Nanobody variants against a Propionivibrio surface-adhesin protein E-like domain

A loop tryptophan, with acidic loops and a stretch of strands nearby, marks the site studied here. The target is a surface-adhesin protein E-like domain-containing protein from Propionibrio's namesake genus, Propionivibrio, and the binder is a nanobody (VHH). All structures are computed, and every statement about binding is inferred from them rather than measured.

Target sequence: MKISRRIAGVLLLLLASASARAEWQELSRFDDGMRVYVDRASVRREGDTGQVLHLVRWAEPQEEEGQPAYRSTVVRTVYDCINKRERYLSSLSFTGPMGDGIKVAADGQEAERWYTISEASMEEALWKVACQVR

Starting nanobody: QLQLVESGGGLVQAGGSLRLSCTASGFARVRGWFRQGPGKEREFVASIRRSGGGTRYADSVKGRFTISRDNAKNTLYLQMNSLKSEDTAVYYCAASRYGGYRWIGSYEYWGKGTRVTVSS

Predicted complex (target, then binder):
Amino acid sequence: MKISRRIAGVLLLLLASASARAEWQELSRFDDGMRVYVDRASVRREGDTGQVLHLVRWAEPQEEEGQPAYRSTVVRTVYDCINKRERYLSSLSFTGPMGDGIKVAADGQEAERWYTISEASMEEALWKVACQVR
Amino acid sequence: QLQLVESGGGLVQAGGSLRLSCTASGFARVRGWFRQGPGKEREFVASIRRSGGGTRYADSVKGRFTISRDNAKNTLYLQMNSLKSEDTAVYYCAASRYGGYRWIGSYEYWGKGTRVTVSS
């Protein structure tokens, strides 16, 4: 059982890495070159809400004072599946373009209010994924 | 503590124009305009990247509104032309949590707003 702890640890890390890797599927493109991706496997339903991760791939490196430039931001949002609203939960920004490289910023301050989602918006597409609506 | 100050609101007849300004000191992430009409939710109007490119507009204002930025003065502008009664709202400038995204949840700091009333 304790034989090959390193081999078991490496296998678990590889399996966890393969299982934990987001499969970013492109959801939207914007005319300034920004792209939005969704991780459909990240969906979590809890009653009348759903959460999902999306990734913003910035067209240009984003420069903020006091930190390295970041090229992507992973955002966690909770969705109201009944009233079609959204609420920001957290974000992580990375030096790589697809949530890779070094984590350079984190924000865990949840928004205090829900915001209504407009029809035919990128937010509506995310809401459909999070709420598993066809 | 960051303070954002909007100005330039007022009463204007339909078809008219206004130019809004938003100033802040010591903080360069002022990048978005939002508005809240009577009995409505606050909604996205326009955003601009820190560099001055990468503008985005709500469909309802495309072609009529122009966002711009003067980084030397840390001032954000919204030129509003061909105003309609539906543009009547309190207009807010906002500083983003991260890049100049159009999503309202990505903004952390807000001004007190400047009222725009468009009369027929």

Residues are numbered sequentially along each chain, not by an antibody scheme. Each step changes the binder and is compared with the template, the best design up to that point.

Step 1. R29Y+G105V replaces an arginine salt-bridged to target Glu64 and a glycine that grazes target Tyr88. Predicted affinity decreases relative to the template. The variant has no reliable pose, though losing a positive charge beside the acidic loop is a plausible cost.

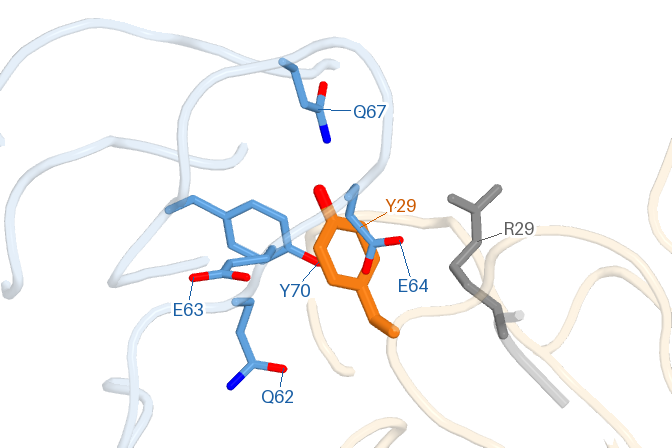
R29Y, laid onto the template's pose near target Glu63, Glu64 and Tyr70, with the old side chain gray, the new one orange and target residues blue. The close-ups each come from a single predicted structure, whose polar contacts are dashed; the description keeps to bonds found in a majority of the models.

Step 2. G99V+Y101F changes a glycine whose backbone hydrogen-bonds to target Tyr70 and a tyrosine resting on target Met34, Val56, Trp58 and Met122. The modeling suggests that the pair loosens binding. The new contacts are uncertain, but a branched valine may hinder the backbone shape that reaches Tyr70.

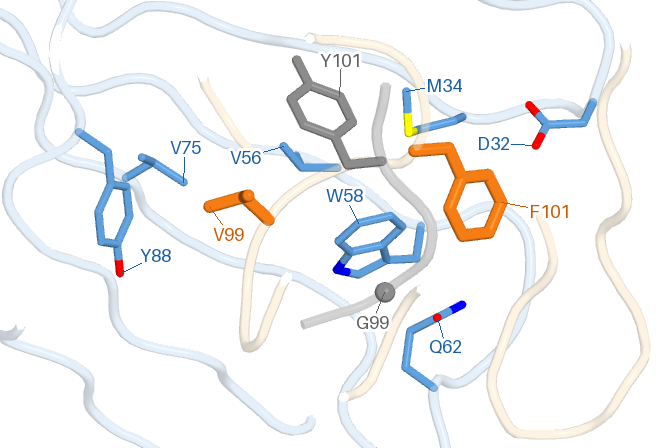
G99V+Y101F with target Met34, Val56, Trp58 and Gln62.

Step 3. The binder is altered by G99Y+W103S, at the glycine bonded to target Tyr70 and at a tryptophan that lies against target Thr77, Glu86 and Glu123, hydrogen-bonding to Glu86. Its predicted grip is loosened. No dependable pose emerges. As in step 2, a side chain at position 99 may fit poorly, although the tryptophan's removal clouds that reading.

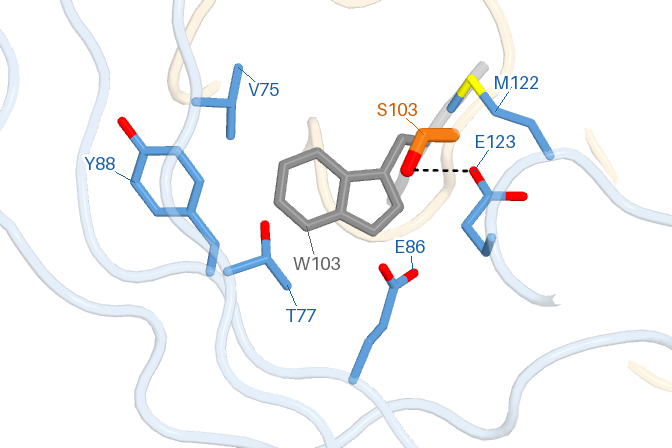
W103S with target Thr77, Glu86 and Glu123.

Step 4. R56Y+Y101G replaces an arginine that pairs with target Asp32 and leans on target Met34, and removes the ring lying on the target's hydrophobic patch around Trp58. Predicted binding is down. The binder cannot be placed with confidence, and the cost could come from lost charge, lost packing or a more flexible loop.

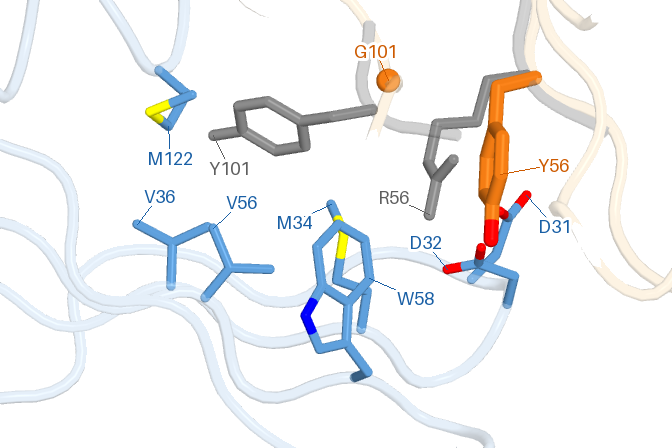
R56Y+Y101G, laid onto the template's pose near target Asp32, Met34 and Trp58.

Step 5. R50Y+Y101F exchanges an arginine that skims target Glu63, Glu64 and Glu65, and takes the hydroxyl off binder Tyr101 on the hydrophobic patch. The pair compromises predicted affinity. The pose is unresolved, but even a loosely placed arginine may contribute attraction to a run of glutamates.

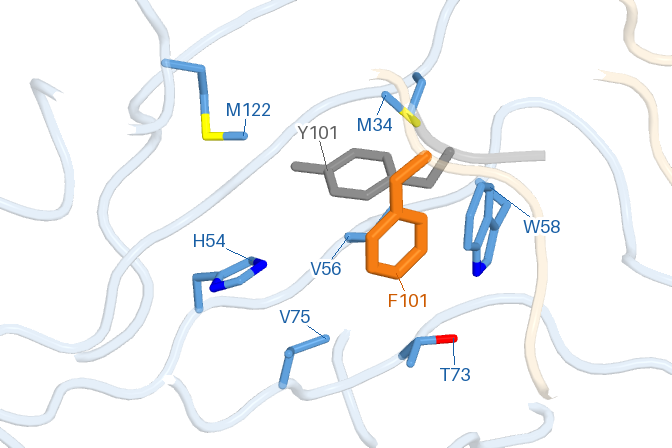
Y101F with target Met34, His54, Val56 and Trp58.

Step 6. R56I+Y98E changes the arginine paired with target Asp32 and a tyrosine seated on target Trp58, Thr73, Val75 and Ser91. Taken together, the changes appear to disfavor binding in the model. No trustworthy pose results. Both make the binder more negative against an acidic site, and burying a glutamate in that uncharged seat is probably costly.

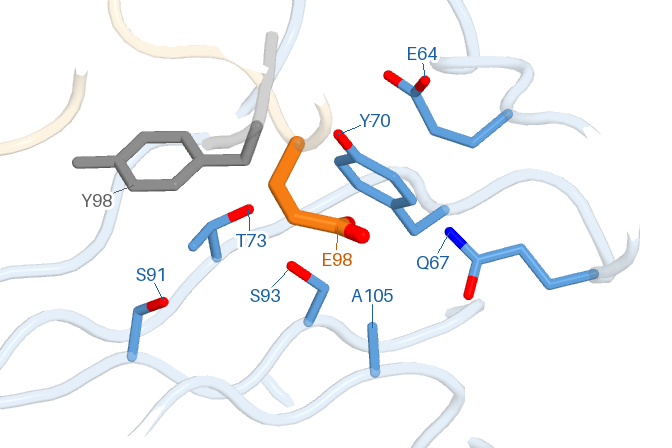
Y98E, laid onto the template's pose near target Tyr70, Thr73 and Ser91.

Step 7. Y101F+G105F alters the tyrosine on the hydrophobic patch and the glycine at the edge of target Tyr88. Computed affinity decreases, and the variant has no settled pose. Steps 2, 5 and 7 share Y101F, which hints that the hydroxyl matters, but each carries another change that could be responsible.

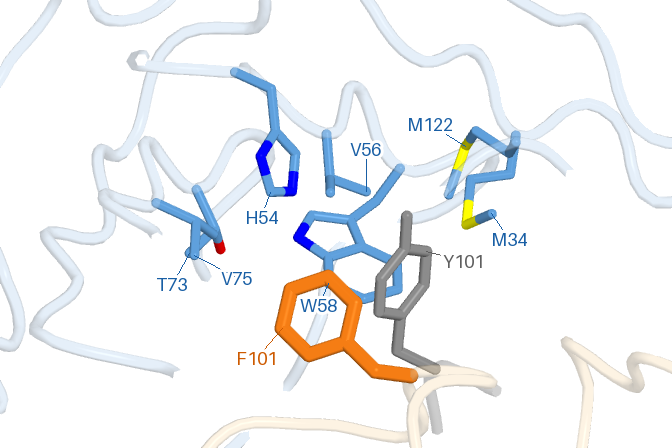
Y101F with target His54, Trp58 and Met122.

Step 8. Y98F+W103S changes the tyrosine on target Trp58, Thr73, Val75 and Ser91, and the tryptophan on target Thr77, Glu86 and Glu123. The modeled complex suggests tighter binding, and this variant becomes the template. Binder Phe98 keeps the same partners, while Ser103 hydrogen-bonds to target Glu123. Phenylalanine may offer the same packing without a hydroxyl to bury. Since W103S is accommodated here, G99Y looks the likelier culprit in step 3.

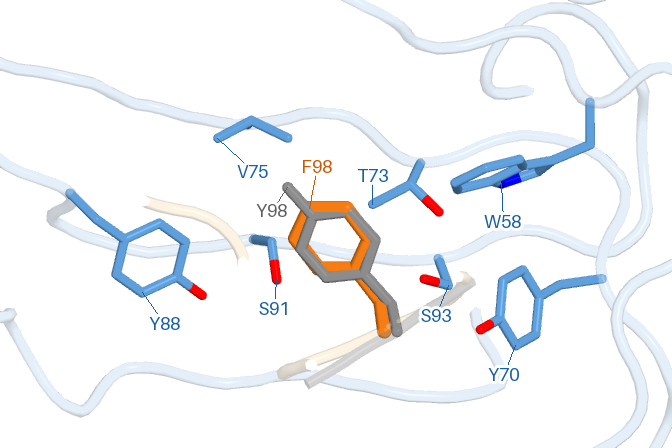
Y98F with target Trp58, Thr73, Val75 and Ser91.

Step 9. The binder is altered by R31M+R50W, replacing arginines that in this template form salt bridges with target Glu64 and Glu65, respectively. Its predicted grip is greatly loosened. There is no reliable pose to inspect, but neither new side chain can balance the acidic loop's charge, which is the likely problem.

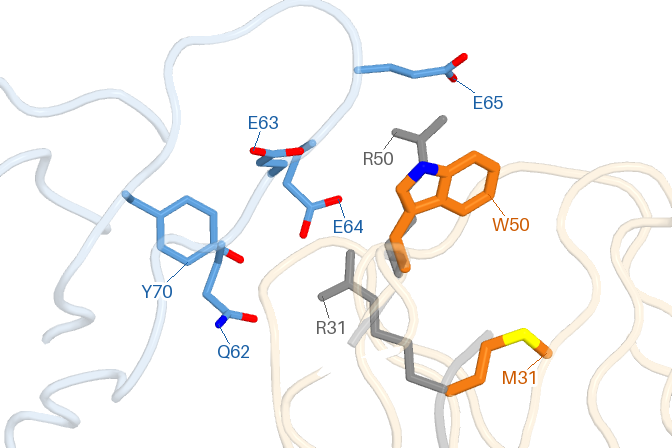
R31M+R50W, laid onto the template's pose near target Glu63, Glu64 and Glu65.

Step 10. F98L+G99L puts leucines in place of the ring on target Trp58 and Val75 and the glycine bonded to target Tyr70. Predicted binding is sharply down, and the binder's placement is uncertain. Leucine may fill the seat less well than a flat ring, and position 99 again seems to resist bulk.

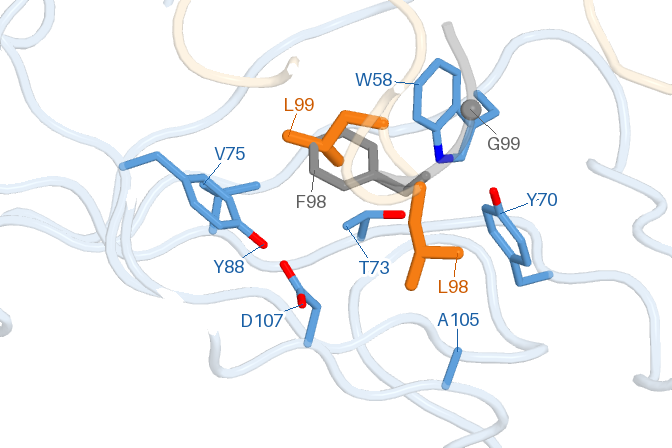
F98L+G99L with target Trp58, Tyr70, Thr73 and Val75.

Step 11. F98Y+S103A returns a hydroxyl to the ring on target Trp58 and removes the one bonded to target Glu123. The pair compromises computed affinity. Binder Tyr98 keeps the seat and also reaches target Tyr70, and binder Arg50 gains a hydrogen bond to the backbone of target Glu63. Ala103, however, only brushes target Met122 and Glu123. The lost serine bond, the cost of burying the tyrosine hydroxyl, or both may outweigh the added contacts.

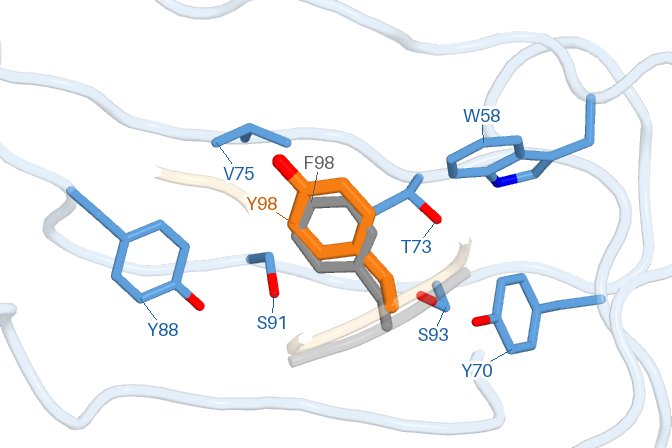
F98Y with target Trp58, Tyr70, Val75 and Ser91.

Step 12. G100A+E108Y changes a glycine in faint contact with target Trp58 and Gln62, and a glutamate close to the like charge of target Asp107. Together they appear to favor binding in the model, and both enter the template. The backbone of Ala100 hydrogen-bonds to target Gln62, while Tyr108 makes no lasting contact. Binder Arg29 regains its salt bridge with target Glu64, and binder Arg31 and Arg49 bond to the target backbone at Glu63 and Pro61, respectively. Relief of charge repulsion and a stiffer loop are both plausible reasons.

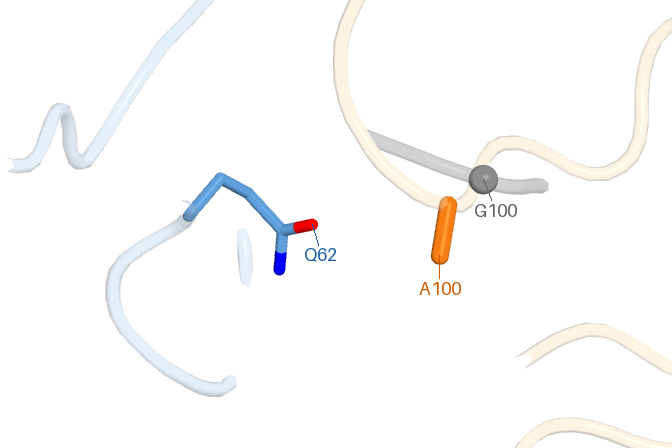
G100A with target Gln62.

Step 13. F98I+Y101A removes both rings that lie against target Trp58, with binder Tyr101 now also hydrogen-bonded to target His54. Predicted affinity decreases steeply. No credible pose is found, and giving up so much hydrophobic packing at once is the probable cause.

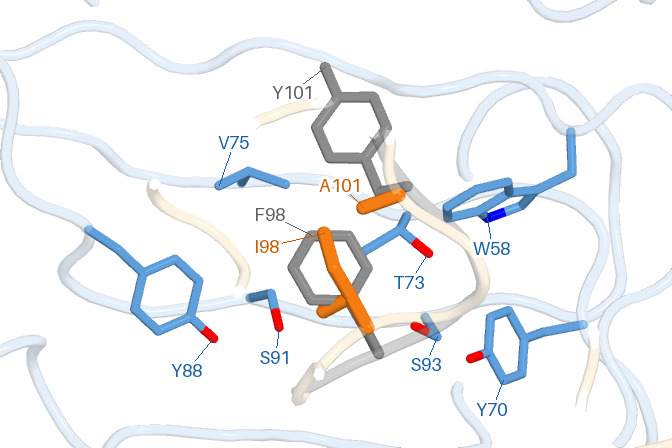
F98I+Y101A with target Trp58, Thr73, Val75 and Ser91.

Step 14. R50F+G54N changes an arginine lying against target Glu65 and a glycine that just reaches target Glu60. The modeled complex suggests much looser binding. Phe50 only grazes target Glu64, and Asn54 gains no hold on Glu60. Target Glu63 also loses its backbone bond to binder Arg31 and its salt bridge with binder Arg49. Removing Arg50 may unsettle the wider network along the acidic loop.

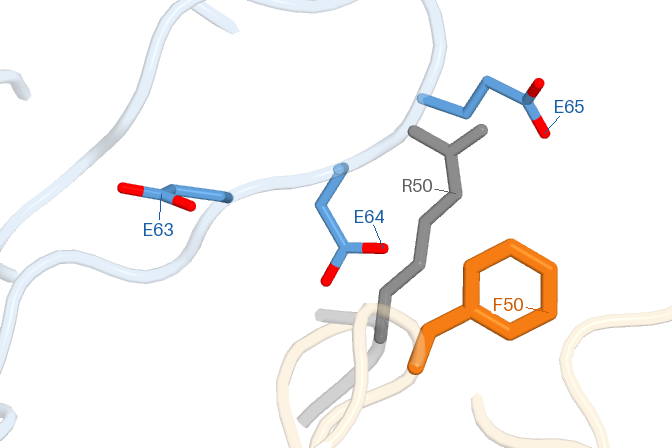
R50F with target Glu63, Glu64 and Glu65.

Step 15. The binder is altered by G54S+Y101T, at the glycine near target Glu60 and the tyrosine that covers target Met34, Val56, Trp58 and Met122 and bonds to target His54. Its predicted grip is tightened, and the variant becomes the template. Ser54 rests on target Glu60 and hydrogen-bonds to target Gln62, while Thr101 scarcely meets Trp58. Binder Ser51 gains a backbone hydrogen bond to target Glu63, and binder Arg102 a salt bridge with target Asp32. Binder Glu41 leaves target Thr116, and binder Arg49 loses its bridge to Glu63. The new polar contacts may compensate for the lost ring, but they do not explain why threonine is tolerated at 101 when variants with phenylalanine fare worse.

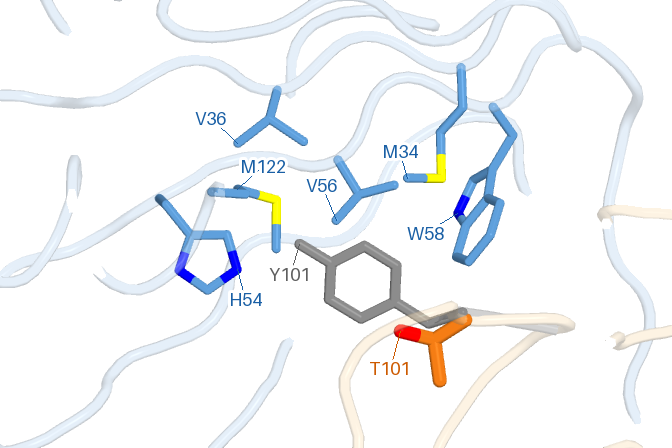
Y101T with target Met34, His54, Val56, Trp58 and Met122.

Step 16. R97N+I104A shortens two side chains. Binder Arg97 lies on target Tyr88, pairs with target Asp107 and bonds to the backbone of target Gln109, while binder Ile104 rests on target Tyr115. Predicted binding is far down. No firm pose is available, but the shorter side chains probably cannot reach these partners.

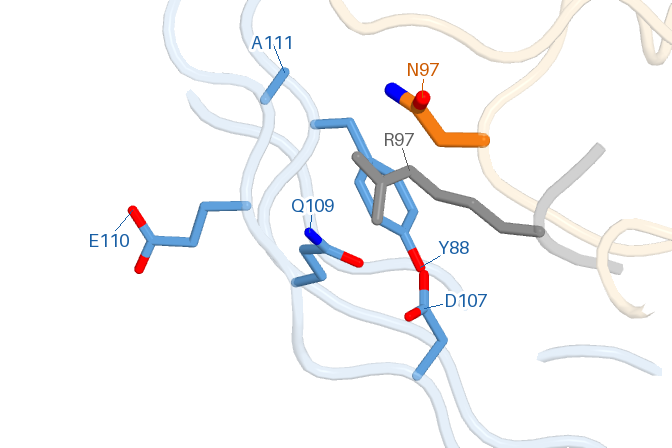
R97N with target Tyr88, Asp107 and Gln109.

The best design in the series is that of step 15. It differs from the start by G54S+Y98F+G100A+Y101T+W103S+E108Y and is predicted to bind far better, with a confidently modeled interface.

Final nanobody: QLQLVESGGGLVQAGGSLRLSCTASGFARVRGWFRQGPGKEREFVASIRRSGGSTRYADSVKGRFTISRDNAKNTLYLQMNSLKSEDTAVYYCAASRFGATRSIGSYYYWGKGTRVTVSS

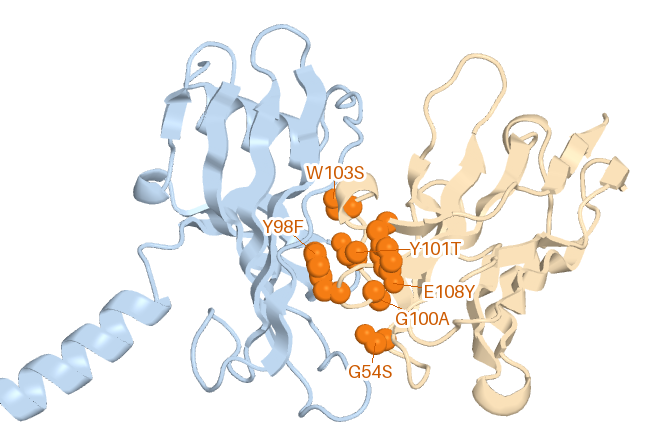
The whole final complex, with the target pale blue, the binder pale orange and side chains that differ from the start as orange spheres.

Because all changes come in pairs, preferences at single positions are inferences. The predictions favor an aromatic ring at binder position 98, phenylalanine in the best design, seated on target Trp58, Thr73, Val75 and Ser91. Around it they favor glycine at 99 for the backbone bond to target Tyr70, arginine at 97 for target Tyr88 and Asp107, and isoleucine at 104 for target Tyr115. They also favor positive charge facing the acidic loops, with binder Arg29, Arg31 and Arg50 at target Glu63 to Glu65, and binder Arg56 and Arg102 at target Asp32. Small residues suit binder positions 54, 100 and 103, and an uncharged one suits 108. Position 101 can trade its ring for threonine, at least alongside Ser54.

The predictions argue against swapping interface arginines for neutral residues, adding bulk at 99 or 105, removing the ring at 98, and placing negative charge against this acidic site.